The surface this binder covers is a shallow, mixed patch. Its center is greasy: the target's L9, P10, V14, V19, P21 and I114, with the ring of Y60 beside them. Along one side runs a strand, S112 to E116, with exposed backbone and two negative charges, E113 and E116. At the far end, N108 and G109 finish a helix. The target is a DUF952 domain-containing protein from Yarrowia, and the sequence shown may be one domain of it.

Target sequence: MIYKILESLPAEAVQNGTVNPETVLPGVPLDIQDGFIHLSTKAQLLETLNKYFSKHERVYLLAIDIPDTPGAPLTEGAVGCKPGCRLQWDFVRSRNEKFAHIYGHLTNGDISEIKELERGPDGWTLW

The binder is a 65-residue minibinder. Helix 1 lies along the strand and the greasy center, while helix 2 reaches the loop around G17, T18 and V19.

Starting design: RYFRYVISLMRLMRRELRRGAREGPDGRRAYREYRAYFRRYLARLLKRASDRERRAIRAFLREFS

Computed backbone of the complex, before any changes:
Amino acid sequence: MIYKILESLPAEAVQNGTVNPETVLPGVPLDIQDGFIHLSTKAQLLETLNKYFSKHERVYLLAIDIPDTPGAPLTEGAVGCKPGCRLQWDFVRSRNEKFAHIYGHLTNGDISEIKELERGPDGWTLW
Amino acid sequence: RYFRYVISLMRLMRRELRRGAREGPDGRRAYREYRAYFRRYLARLLKRASDRERRAIRAFLREFS
């Protein structure tokens, strides 16, 4: 399971009172700027939240059913297997580890669950 | 599972709309509109849901009561 961090609920996911699996979710500004979707494993979340979301009260996590290990085989129907989408594990020098990036887009159908995470008085904690 | 996403999304959107409803009449109006849409959408899902999905949808509908 790999996660996309959002600052707000994805209002675009609901159209005409329905949740259509084919609806493309809008990119966040950093993803648009860099040309790929930034994802985090559970193990990578805490440092990312502390570095870039230290002043936010809450975030939302899109859970995506992709192995959290570089090079692990993808299951049929995974977002990295869709036409026009590619999963790539890129080395991020500042973090000294690989991060999962999606070159393409996410749809409602790619999401297994959405979670809310609230920042506590002592900082971020995970589940 | 896509279904788990739909329920979790609707649950979170209801929470946000409830917060807005406590803040004033604009938020209260938005909550009533989304509540009506969500109830109708979930009723349509019940017609096509598996037995496990039906239990989850009914549990969530009771939360709207």
């Amino acid at each position: 399971m790999i996660y996309k961090i959002l600052e707000s609920l994805p209002a675009e996911a609901v159209q005409n009172g329905t949740v259509n699996p084919e609806t493309v979710l809008p990119g966040v500004p950093l993803d648009i700027q860099d040309g790929f979707i930034h994802l985090s494993t559970k193990a990578q979340l805490l440092e990312t939240l502390n570095k870039y979301f230290s002043k936010h009260e809450r975030v939302y996590l899109l859970a995506i059913d992709i192995p959290d290990t570089p090079g692990a085989p993808l299951t049929e129907g995974a977002v990295g297997c869709k036409p026009g989408c590619r999963l790539q594990w890129d080395f991020v020098r500042s973090r000294n580890e690989k991060f999962a990036h999606i070159y393409g887009h996410l749809t409602n159908g790619d999401i297994s669950e959405i979670k809310e995470l609230e920042r506590g008085p002592d900082g971020w904690t995970l589940w | 599972r896509y279904f788990r996403y739909v329920i979790s999304l609707m649950r979170l959107m209801r929470r946000e709309l409830r917060r807005g409803a406590r803040e004033g009449p604009d938020g209260r109006r938005a909550y009533r509109e989304y509540r009506a849409y969500f109830r109708r959408y979930l009723a349509r899902l019940l017609k096509r849901a598996s037995d496990r999905e039906r239990r989850a949808i009914r549990a969530f509908l009771r939360e709207f009561s």

Keep one caution in mind: every structure here is a computer model, and each verdict on binding is calculated from such models, not measured at the bench. The starting design is our first parent, and a variant replaces the parent only when it is predicted to bind better.

## Variant 1: S8Y and L12Q

Quick check on S8Y with L12Q: predicted gain, loss, or wash? Both sit on helix 1. In the parent, S8 hydrogen-bonds to the backbone of I114 and packs against it. L12 nestles among the target's L9, Y60, I114 and E116.

Result: Loss, and a large one by prediction; the parent stays. The model finds no trustworthy placement for either new side chain. A likely reason is that S8Y puts bulk where a small residue fitted and L12Q puts a polar group among greasy neighbors, but the pair can't be split.

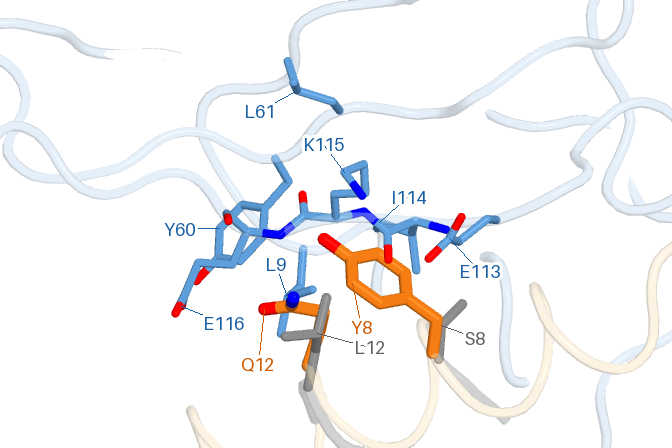
Close-up of S8Y and L12Q laid onto the parent's pose, with the old side chains gray, the new ones orange and target residues including L9, Y60, I114 and E116 blue. These views use one predicted model apiece and draw its polar contacts as dashes; only those that persist from model to model count as bonds in the text.

## Variant 2: Y2W and R19H

Suppose we are deciding whether to order a variant with Y2W and R19H. Is it predicted to bind better or worse than the parent? On helix 1, Y2 packs on V19, P21, N108 and G109 and hydrogen-bonds to the backbone of V19. Further along, R19 sits near the target's R58, positive beside positive.

Result: Neither; predicted binding is about the same, and the parent stays. W2 still packs on V19 and P21 but loses the hydrogen bond and its contacts with N108 and G109. H19 makes no lasting contact. Probably one large aromatic ring stands in tolerably for another at position 2.

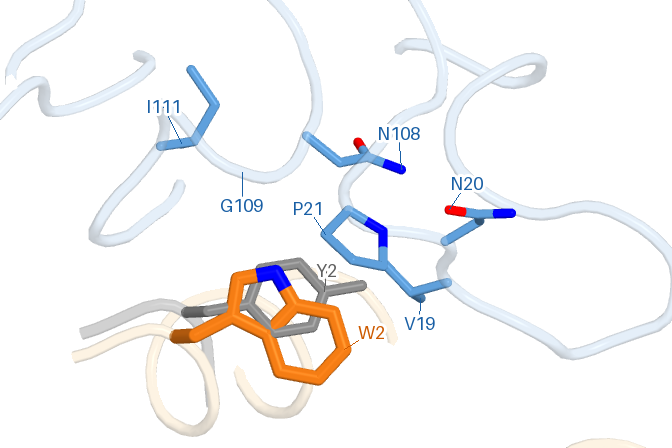
Close-up of Y2W near the target's V19, P21, N108 and G109.

## Variant 3: R4Q and Y5Q

Do R4Q and Y5Q cost us anything in predicted binding? R4 forms a salt bridge with E113. Y5, its neighbor on helix 1, is busier: it hydrogen-bonds to N108, packs along I111 to I114, and pairs backbone to backbone with S112.

Result: Yes, a great deal of binding is predicted to be lost, so the parent stays. Neither glutamine can be placed with confidence. Glutamine has neither arginine's charge nor tyrosine's ring, which plausibly explains the drop, though we can't say which mutation matters more.

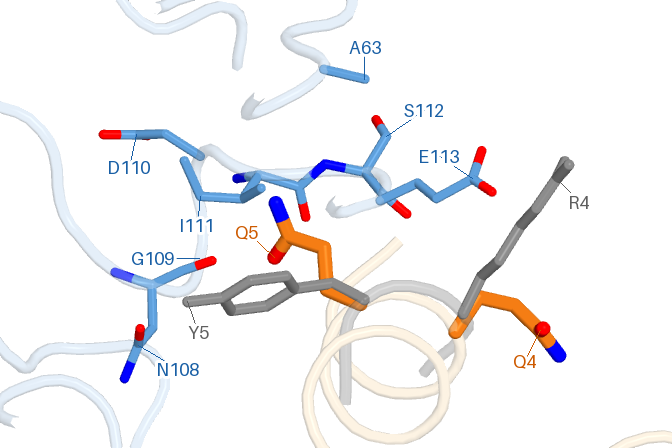
Close-up of R4Q and Y5Q laid onto the parent's pose, near the target's N108, I111, S112 and E113.

## Variant 4: E16L and R19K

Do E16L and R19K make this binder stickier, by prediction? E16, on helix 1, packs on the target's L9 but sits close to E116, negative near negative. R19 has the matching problem with R58, positive near positive.

Result: No, about equally sticky in the model, and the parent stays. L16 keeps its packing on the target's L9 and sheds the clash of charge. K19 is still a positive charge near R58. Elsewhere, the binder's L9 lets go of P10. The likely lesson is that these charges sit where they matter little.

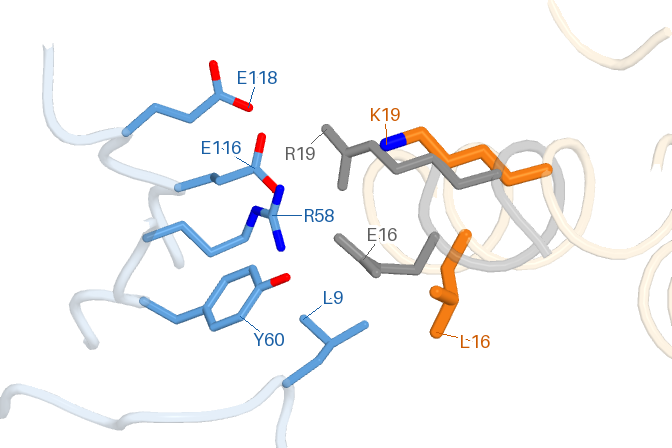
Close-up of E16L and R19K near the target's L9, R58 and E116.

## Variant 5: R1S and V6A

What do we expect from R1S with V6A: gain, loss, or wash? R1 sits in the loop before helix 1 and only grazes S112. V6, one turn into the helix, packs on V19.

Result: Gain, a plain one by prediction, and this variant becomes the parent. S1 now pairs backbone to backbone with S112, and A6 still packs on V19. Yet Y5 gives up its own backbone bond to S112, and S8 its hydrogen bond to the backbone of I114. With contacts both won and lost, they don't settle why the pair is favored.

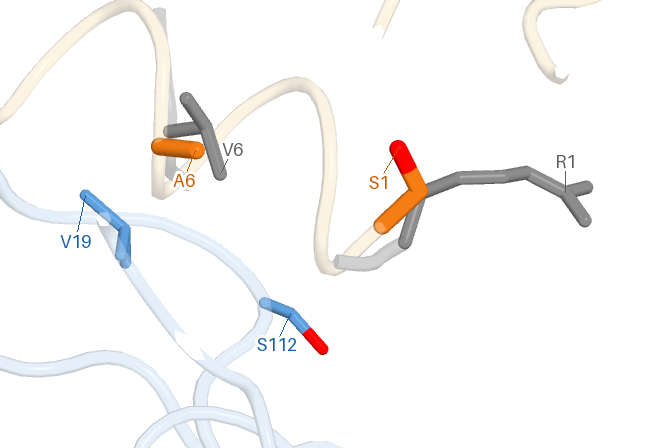
Close-up of R1S and V6A near the target's V19 and S112.

## Variant 6: Y2F and Y37A

Would you order Y2F with Y37A? Is it predicted to bind better or worse than the new parent? Y2 still packs on V19, P21 and N108 and hydrogen-bonds to the backbone of V19. Y37, on helix 2, packs on the target's N16.

Result: Better, by a large predicted margin, and this becomes the parent. F2 gives up the hydrogen bond but packs on V19, P21, N108 and G109. A37 only brushes N16 and G17. A greasy ring probably suits position 2 well without its hydroxyl, though Y37A may share the credit.

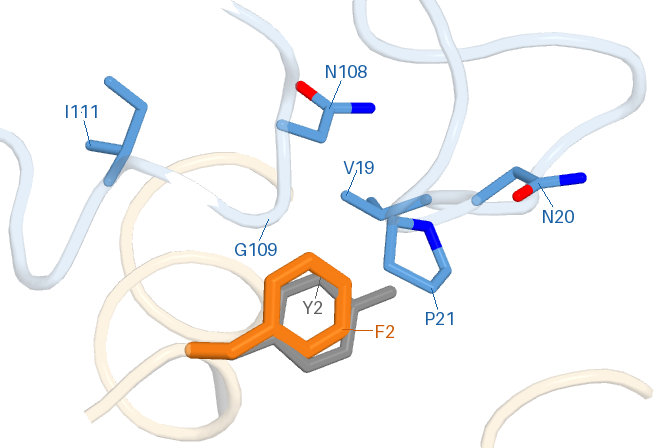
Close-up of Y2F near the target's V19, P21, N108 and G109.

## Variant 7: S1K and R4F

Do S1K and R4F cost anything in predicted binding? S1 holds its backbone pairing with S112. R4 packs on E113 and forms a salt bridge with it.

Result: Yes, binding is predicted to drop plainly, and the parent stays. K1 finds a new salt bridge with the target's D65 but no longer pairs with S112. F4 has no lasting contact at all. Phenylalanine carries no charge to answer E113, which likely hurts, and the new bridge at position 1 doesn't make up the difference.

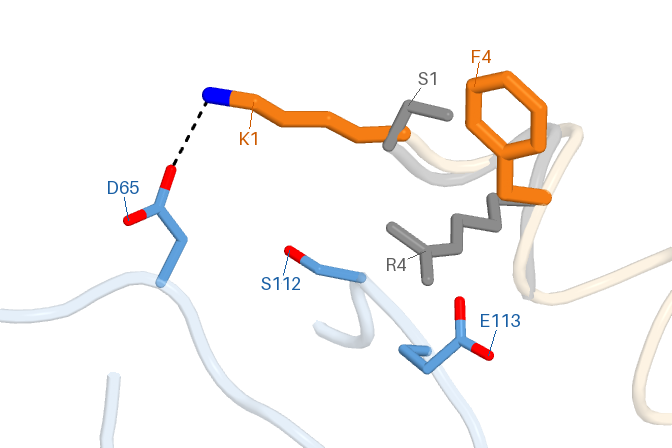
Close-up of S1K and R4F near the target's D65, S112 and E113.

## Variant 8: M10I and Y34M

Is the binder expected to get stickier with M10I and Y34M? M10, on helix 1, just skims the target's G17 and V19. Y34, on helix 2, does the same with V14.

Result: No, about equally sticky by prediction, and the parent stays. I10 now packs on V19, while M34 only skims G17. Elsewhere, M13 reaches V14 and R44 hydrogen-bonds to T18. Swapping one greasy side chain for another at the rim probably changes little, and even the added contacts bring no predicted gain.

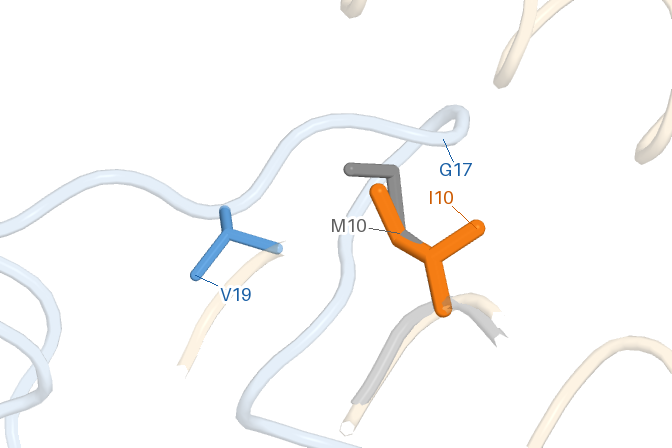
Close-up of M10I near the target's G17 and V19.

## Variant 9: F2H and S8Y

F2H together with S8Y: gain, loss, or wash in the prediction? F2 packs on V19, P21, N108 and G109. S8 lies lightly against I114 in this parent.

Result: Loss, a large one in the model, so the parent stays. Neither new side chain settles into a believable position. Histidine is aromatic but more polar than phenylalanine, a likely handicap on this greasy patch, and tyrosine is far bulkier than serine. The two effects remain tangled.

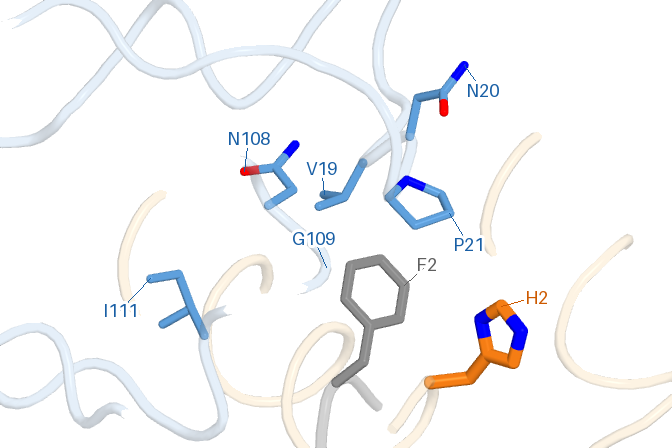
Close-up of F2H laid onto the parent's pose, near the target's V19, P21, N108 and G109.

## Variant 10: F2N and Y41R

Next order to consider: F2N with Y41R. Better or worse than the parent, by prediction? F2 has the packing we just described. Y41, on helix 2, packs on T18 and V19 and hydrogen-bonds to the backbone of V19.

Result: Worse, and the predicted drop is large; the parent stays. N2 trades all its packing for a hydrogen bond to the backbone of N108, and R41 packs only on G17. E16 does gain a hydrogen bond to Y60, but S1 loses its pairing with S112. Small, polar asparagine probably can't replace a greasy ring, though Y41R may add to the damage.

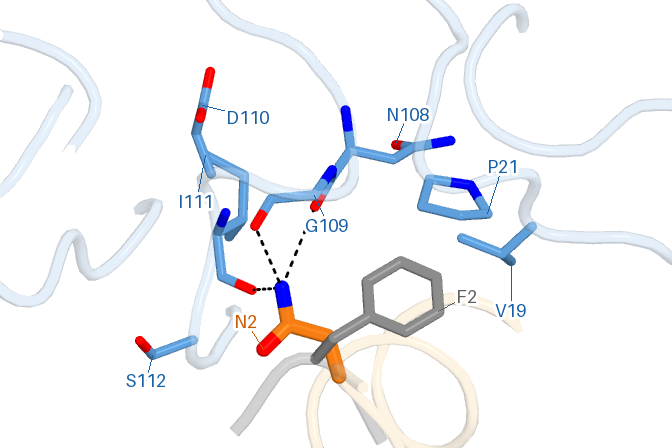
Close-up of F2N near the target's V19, P21, N108 and G109.

## Variant 11: Y5R and F38L

Do we pay anything in predicted binding for Y5R and F38L? Y5 packs on V19, N108 and the run from I111 to I114, and hydrogen-bonds to N108. F38, on helix 2, packs on V14 and G17.

Result: Yes, heavily, according to the model, and the parent stays. Neither replacement gets a dependable placement. Arginine lacks tyrosine's aromatic ring, a probable reason for the loss. F38L is the gentler change in character, but nothing here measures it alone.

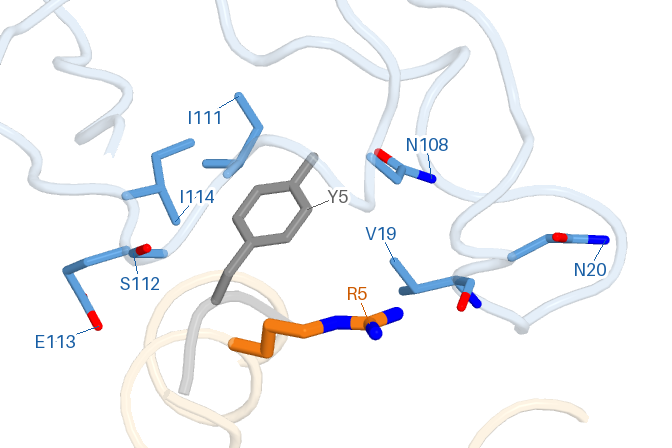
Close-up of Y5R laid onto the parent's pose, near the target's V19, N108, S112 and I114.

## Variant 12: A6Q and Y34M

Do A6Q and Y34M give a stickier binder, by prediction? A6 packs on V19. Y34 touches V14 only lightly, and we have already met Y34M beside a different partner.

Result: Yes, plainly stickier in the model, and this variant becomes the parent. Q6 still packs on V19, and M34 has no lasting contact. Nearby, Y5 regains its backbone pairing with S112, S8 regains its hydrogen bond to the backbone of I114, and M13 packs on V14. Those contacts may help, but they were lost in variant 5 without preventing a gain, so the cause stays open.

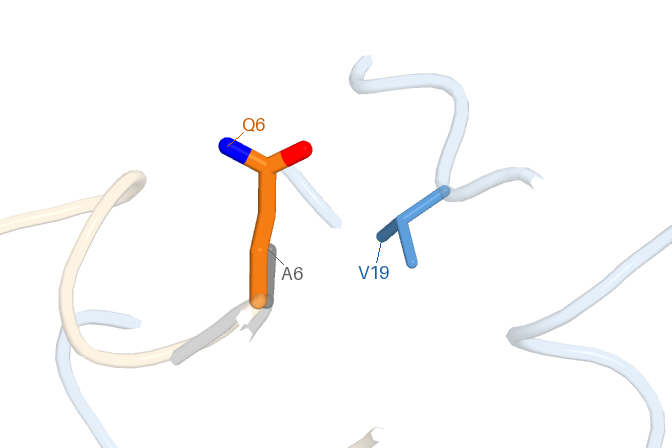
Close-up of A6Q near the target's V19.

## Variant 13: R4Q and Y5K

R4Q returns, now with Y5K: predicted gain, loss, or wash? R4 has its salt bridge with E113. Y5 again has the full set: the hydrogen bond to N108, the packing from I111 to I114, and the backbone pairing with S112.

Result: Loss, again a large one by prediction, and the parent stays. The model can't place either side chain convincingly. Lysine offers a flexible charged chain where a ring had been, and glutamine drops the charge facing E113. Both plausibly hurt, in proportions we can't tell.

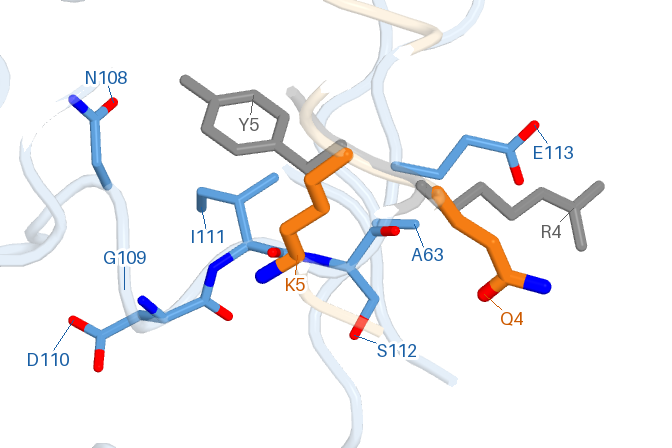
Close-up of R4Q and Y5K laid onto the parent's pose, near the target's N108, I111, S112 and E113.

## Variant 14: Q6A and Y41Q

Imagine ordering Q6A with Y41Q. Should we expect better or worse binding than the parent? Q6 packs on V19. Y41 packs on T18 and V19 and hydrogen-bonds to the backbone of V19.

Result: Worse, by a plain predicted margin; the parent stays. Oddly, A6 still packs on V19, and Q41 keeps every contact listed for Y41. The losses are elsewhere: Y5's backbone pairing with S112 and S8's hydrogen bond to the backbone of I114. Losing tyrosine's aromatic ring may weaken the packing at 41, but the contacts don't show it directly.

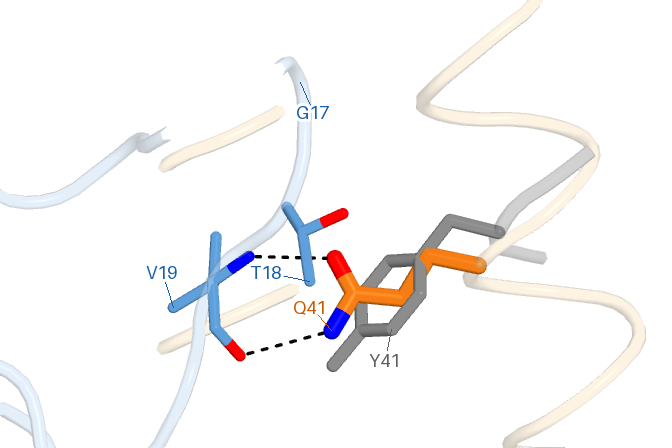
Close-up of Y41Q near the target's G17, T18 and V19.

## Variant 15: F38N and Y41S

Is there a predicted cost to F38N and Y41S? Both are on helix 2. F38 packs on V14 and G17, and Y41 on T18 and V19, with its hydrogen bond to the backbone of V19.

Result: Yes, binding is predicted to fall plainly, and the parent stays. N38 merely grazes G17. S41 shifts to G17, packing there and hydrogen-bonding to its backbone. Replacing two aromatic rings with small polar groups likely strips greasy cover from this loop, though neither mutation is tested alone.

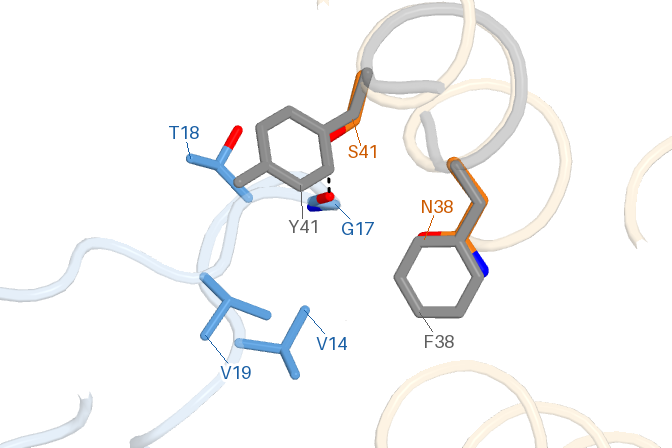
Close-up of F38N and Y41S near the target's V14, G17, T18 and V19.

## Variant 16: F2Q and Q6N

Could F2Q and Q6N make the modelled binder stickier? F2 packs on V19, P21, N108 and G109, and Q6 packs on V19.

Result: No, far less sticky by prediction, so the parent stays. Q2 forms hydrogen bonds to the backbone of N108, G109 and I111 but packs only on G109. N6 still packs on V19, and Y41 loses its hydrogen bond to V19's backbone. New hydrogen bonds probably don't repay the lost greasy contact at position 2, with Q6N an unresolved partner.

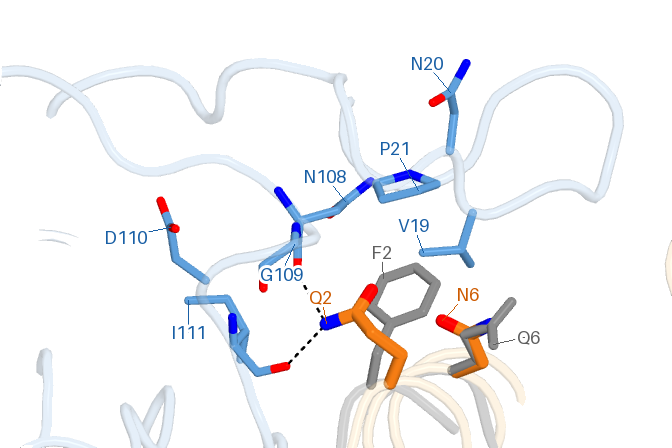
Close-up of F2Q and Q6N near the target's V19, P21, N108, G109 and I111.

## Variant 17: F2E and R4Q

F2E with R4Q: do we predict a gain, a loss, or a wash? F2 has the same four neighbors as before, and R4 keeps its salt bridge with E113.

Result: Loss, large in the prediction; the parent stays. Neither side chain has a position worth reading. A negative charge is a poor match for the greasy surface of V19 and P21, and glutamine can't supply R4's charge. Either could be behind the drop, or both.

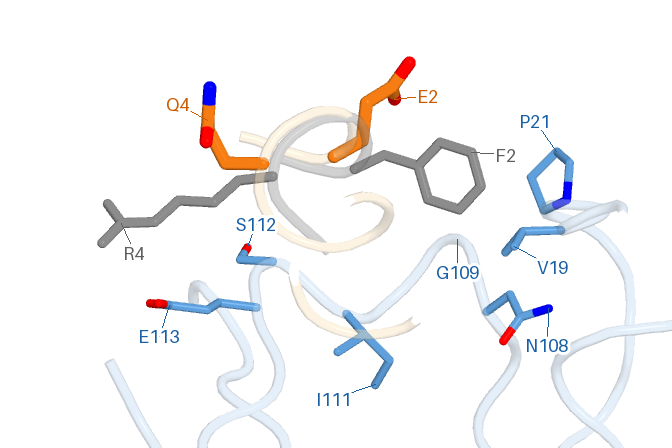
Close-up of F2E and R4Q laid onto the parent's pose, near the target's V19, P21, N108, G109 and E113.

## Variant 18: S1L and L12E

Now weigh up S1L with L12E. Is this variant predicted to bind better or worse than the parent? S1 pairs backbone to backbone with S112. L12 packs on the target's L9, Y60 and I114.

Result: Worse, by a large predicted margin, and the parent stays. The model commits to no position for either residue. Putting a negative charge among greasy side chains, with E116 in the neighborhood, is the likeliest trouble, but S1L isn't cleared.

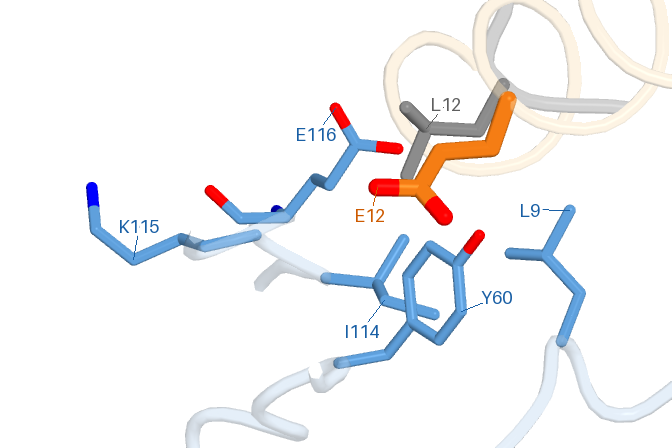
Close-up of L12E laid onto the parent's pose, near the target's L9, Y60, I114 and E116.

## Variant 19: Y5R and S8K

Does predicted binding suffer from Y5R and S8K? Y5 bonds to N108, packs from I111 to I114 and pairs with S112 through its backbone. S8 packs on I114 and hydrogen-bonds to its backbone.

Result: Yes, severely by prediction, and the parent stays. No firm placement emerges for either new residue. Two long, positively charged chains replace a ring and a small hydroxyl, a change in both size and polarity that probably undoes the close fit, though their shares can't be separated.

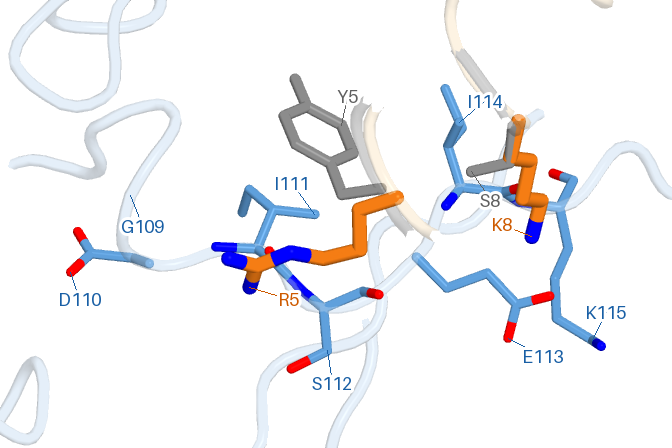
Close-up of Y5R and S8K laid onto the parent's pose, near the target's I111, S112, E113 and I114.

## The best design

The strongest design by prediction is therefore the parent set by variant 12. It differs from the start by R1S, Y2F, V6Q, Y34M and Y37A, and is predicted to bind far better.

Final design: SFFRYQISLMRLMRRELRRGAREGPDGRRAYREMRAAFRRYLARLLKRASDRERRAIRAFLREFS

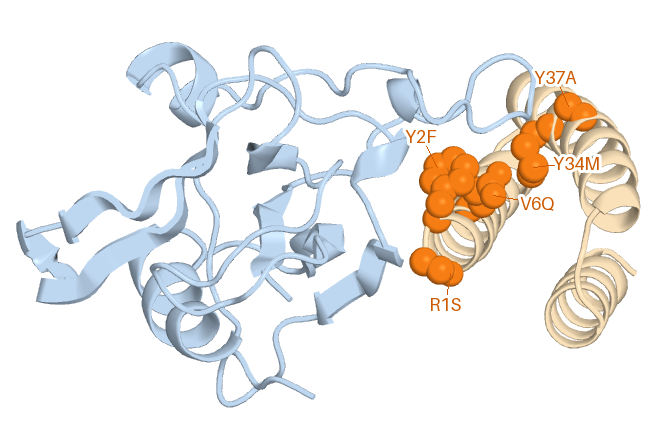
The whole final complex, with the target pale blue, the binder pale orange and the side chains that differ from the start shown as orange spheres.

## What this target wants

The predictions favor a greasy aromatic at position 2, over V19 and P21. Phenylalanine sits in the best design and tryptophan roughly matched tyrosine, while histidine, asparagine, glutamine and glutamate all came with large losses, even when they made hydrogen bonds. Position 5 favors tyrosine against N108 and the strand; glutamine, lysine and arginine all fared badly there. Position 12 favors leucine, and polar or charged replacements are best avoided. Position 8 favors small serine over tyrosine or lysine.

Position 4 favors a positive charge facing E113, since neither glutamine nor phenylalanine appeared in a successful variant. On helix 2, the aromatics F38 and Y41 look worth keeping over V14, G17, T18 and V19. Position 6 is more forgiving: alanine and then glutamine each arrived with a gain. Positions 10, 16 and 19 seem to matter little in the changes tried.

Hold all this with some doubt, because every variant carried two mutations and no position was tested alone. The advice is firmest where different partners led to the same outcome, as at positions 2 and 5. The broad pattern the predictions favor is greasy rings on the greasy patch, a small residue against the strand, positive charge beside E113, and no polar group buried in the center merely to win a hydrogen bond.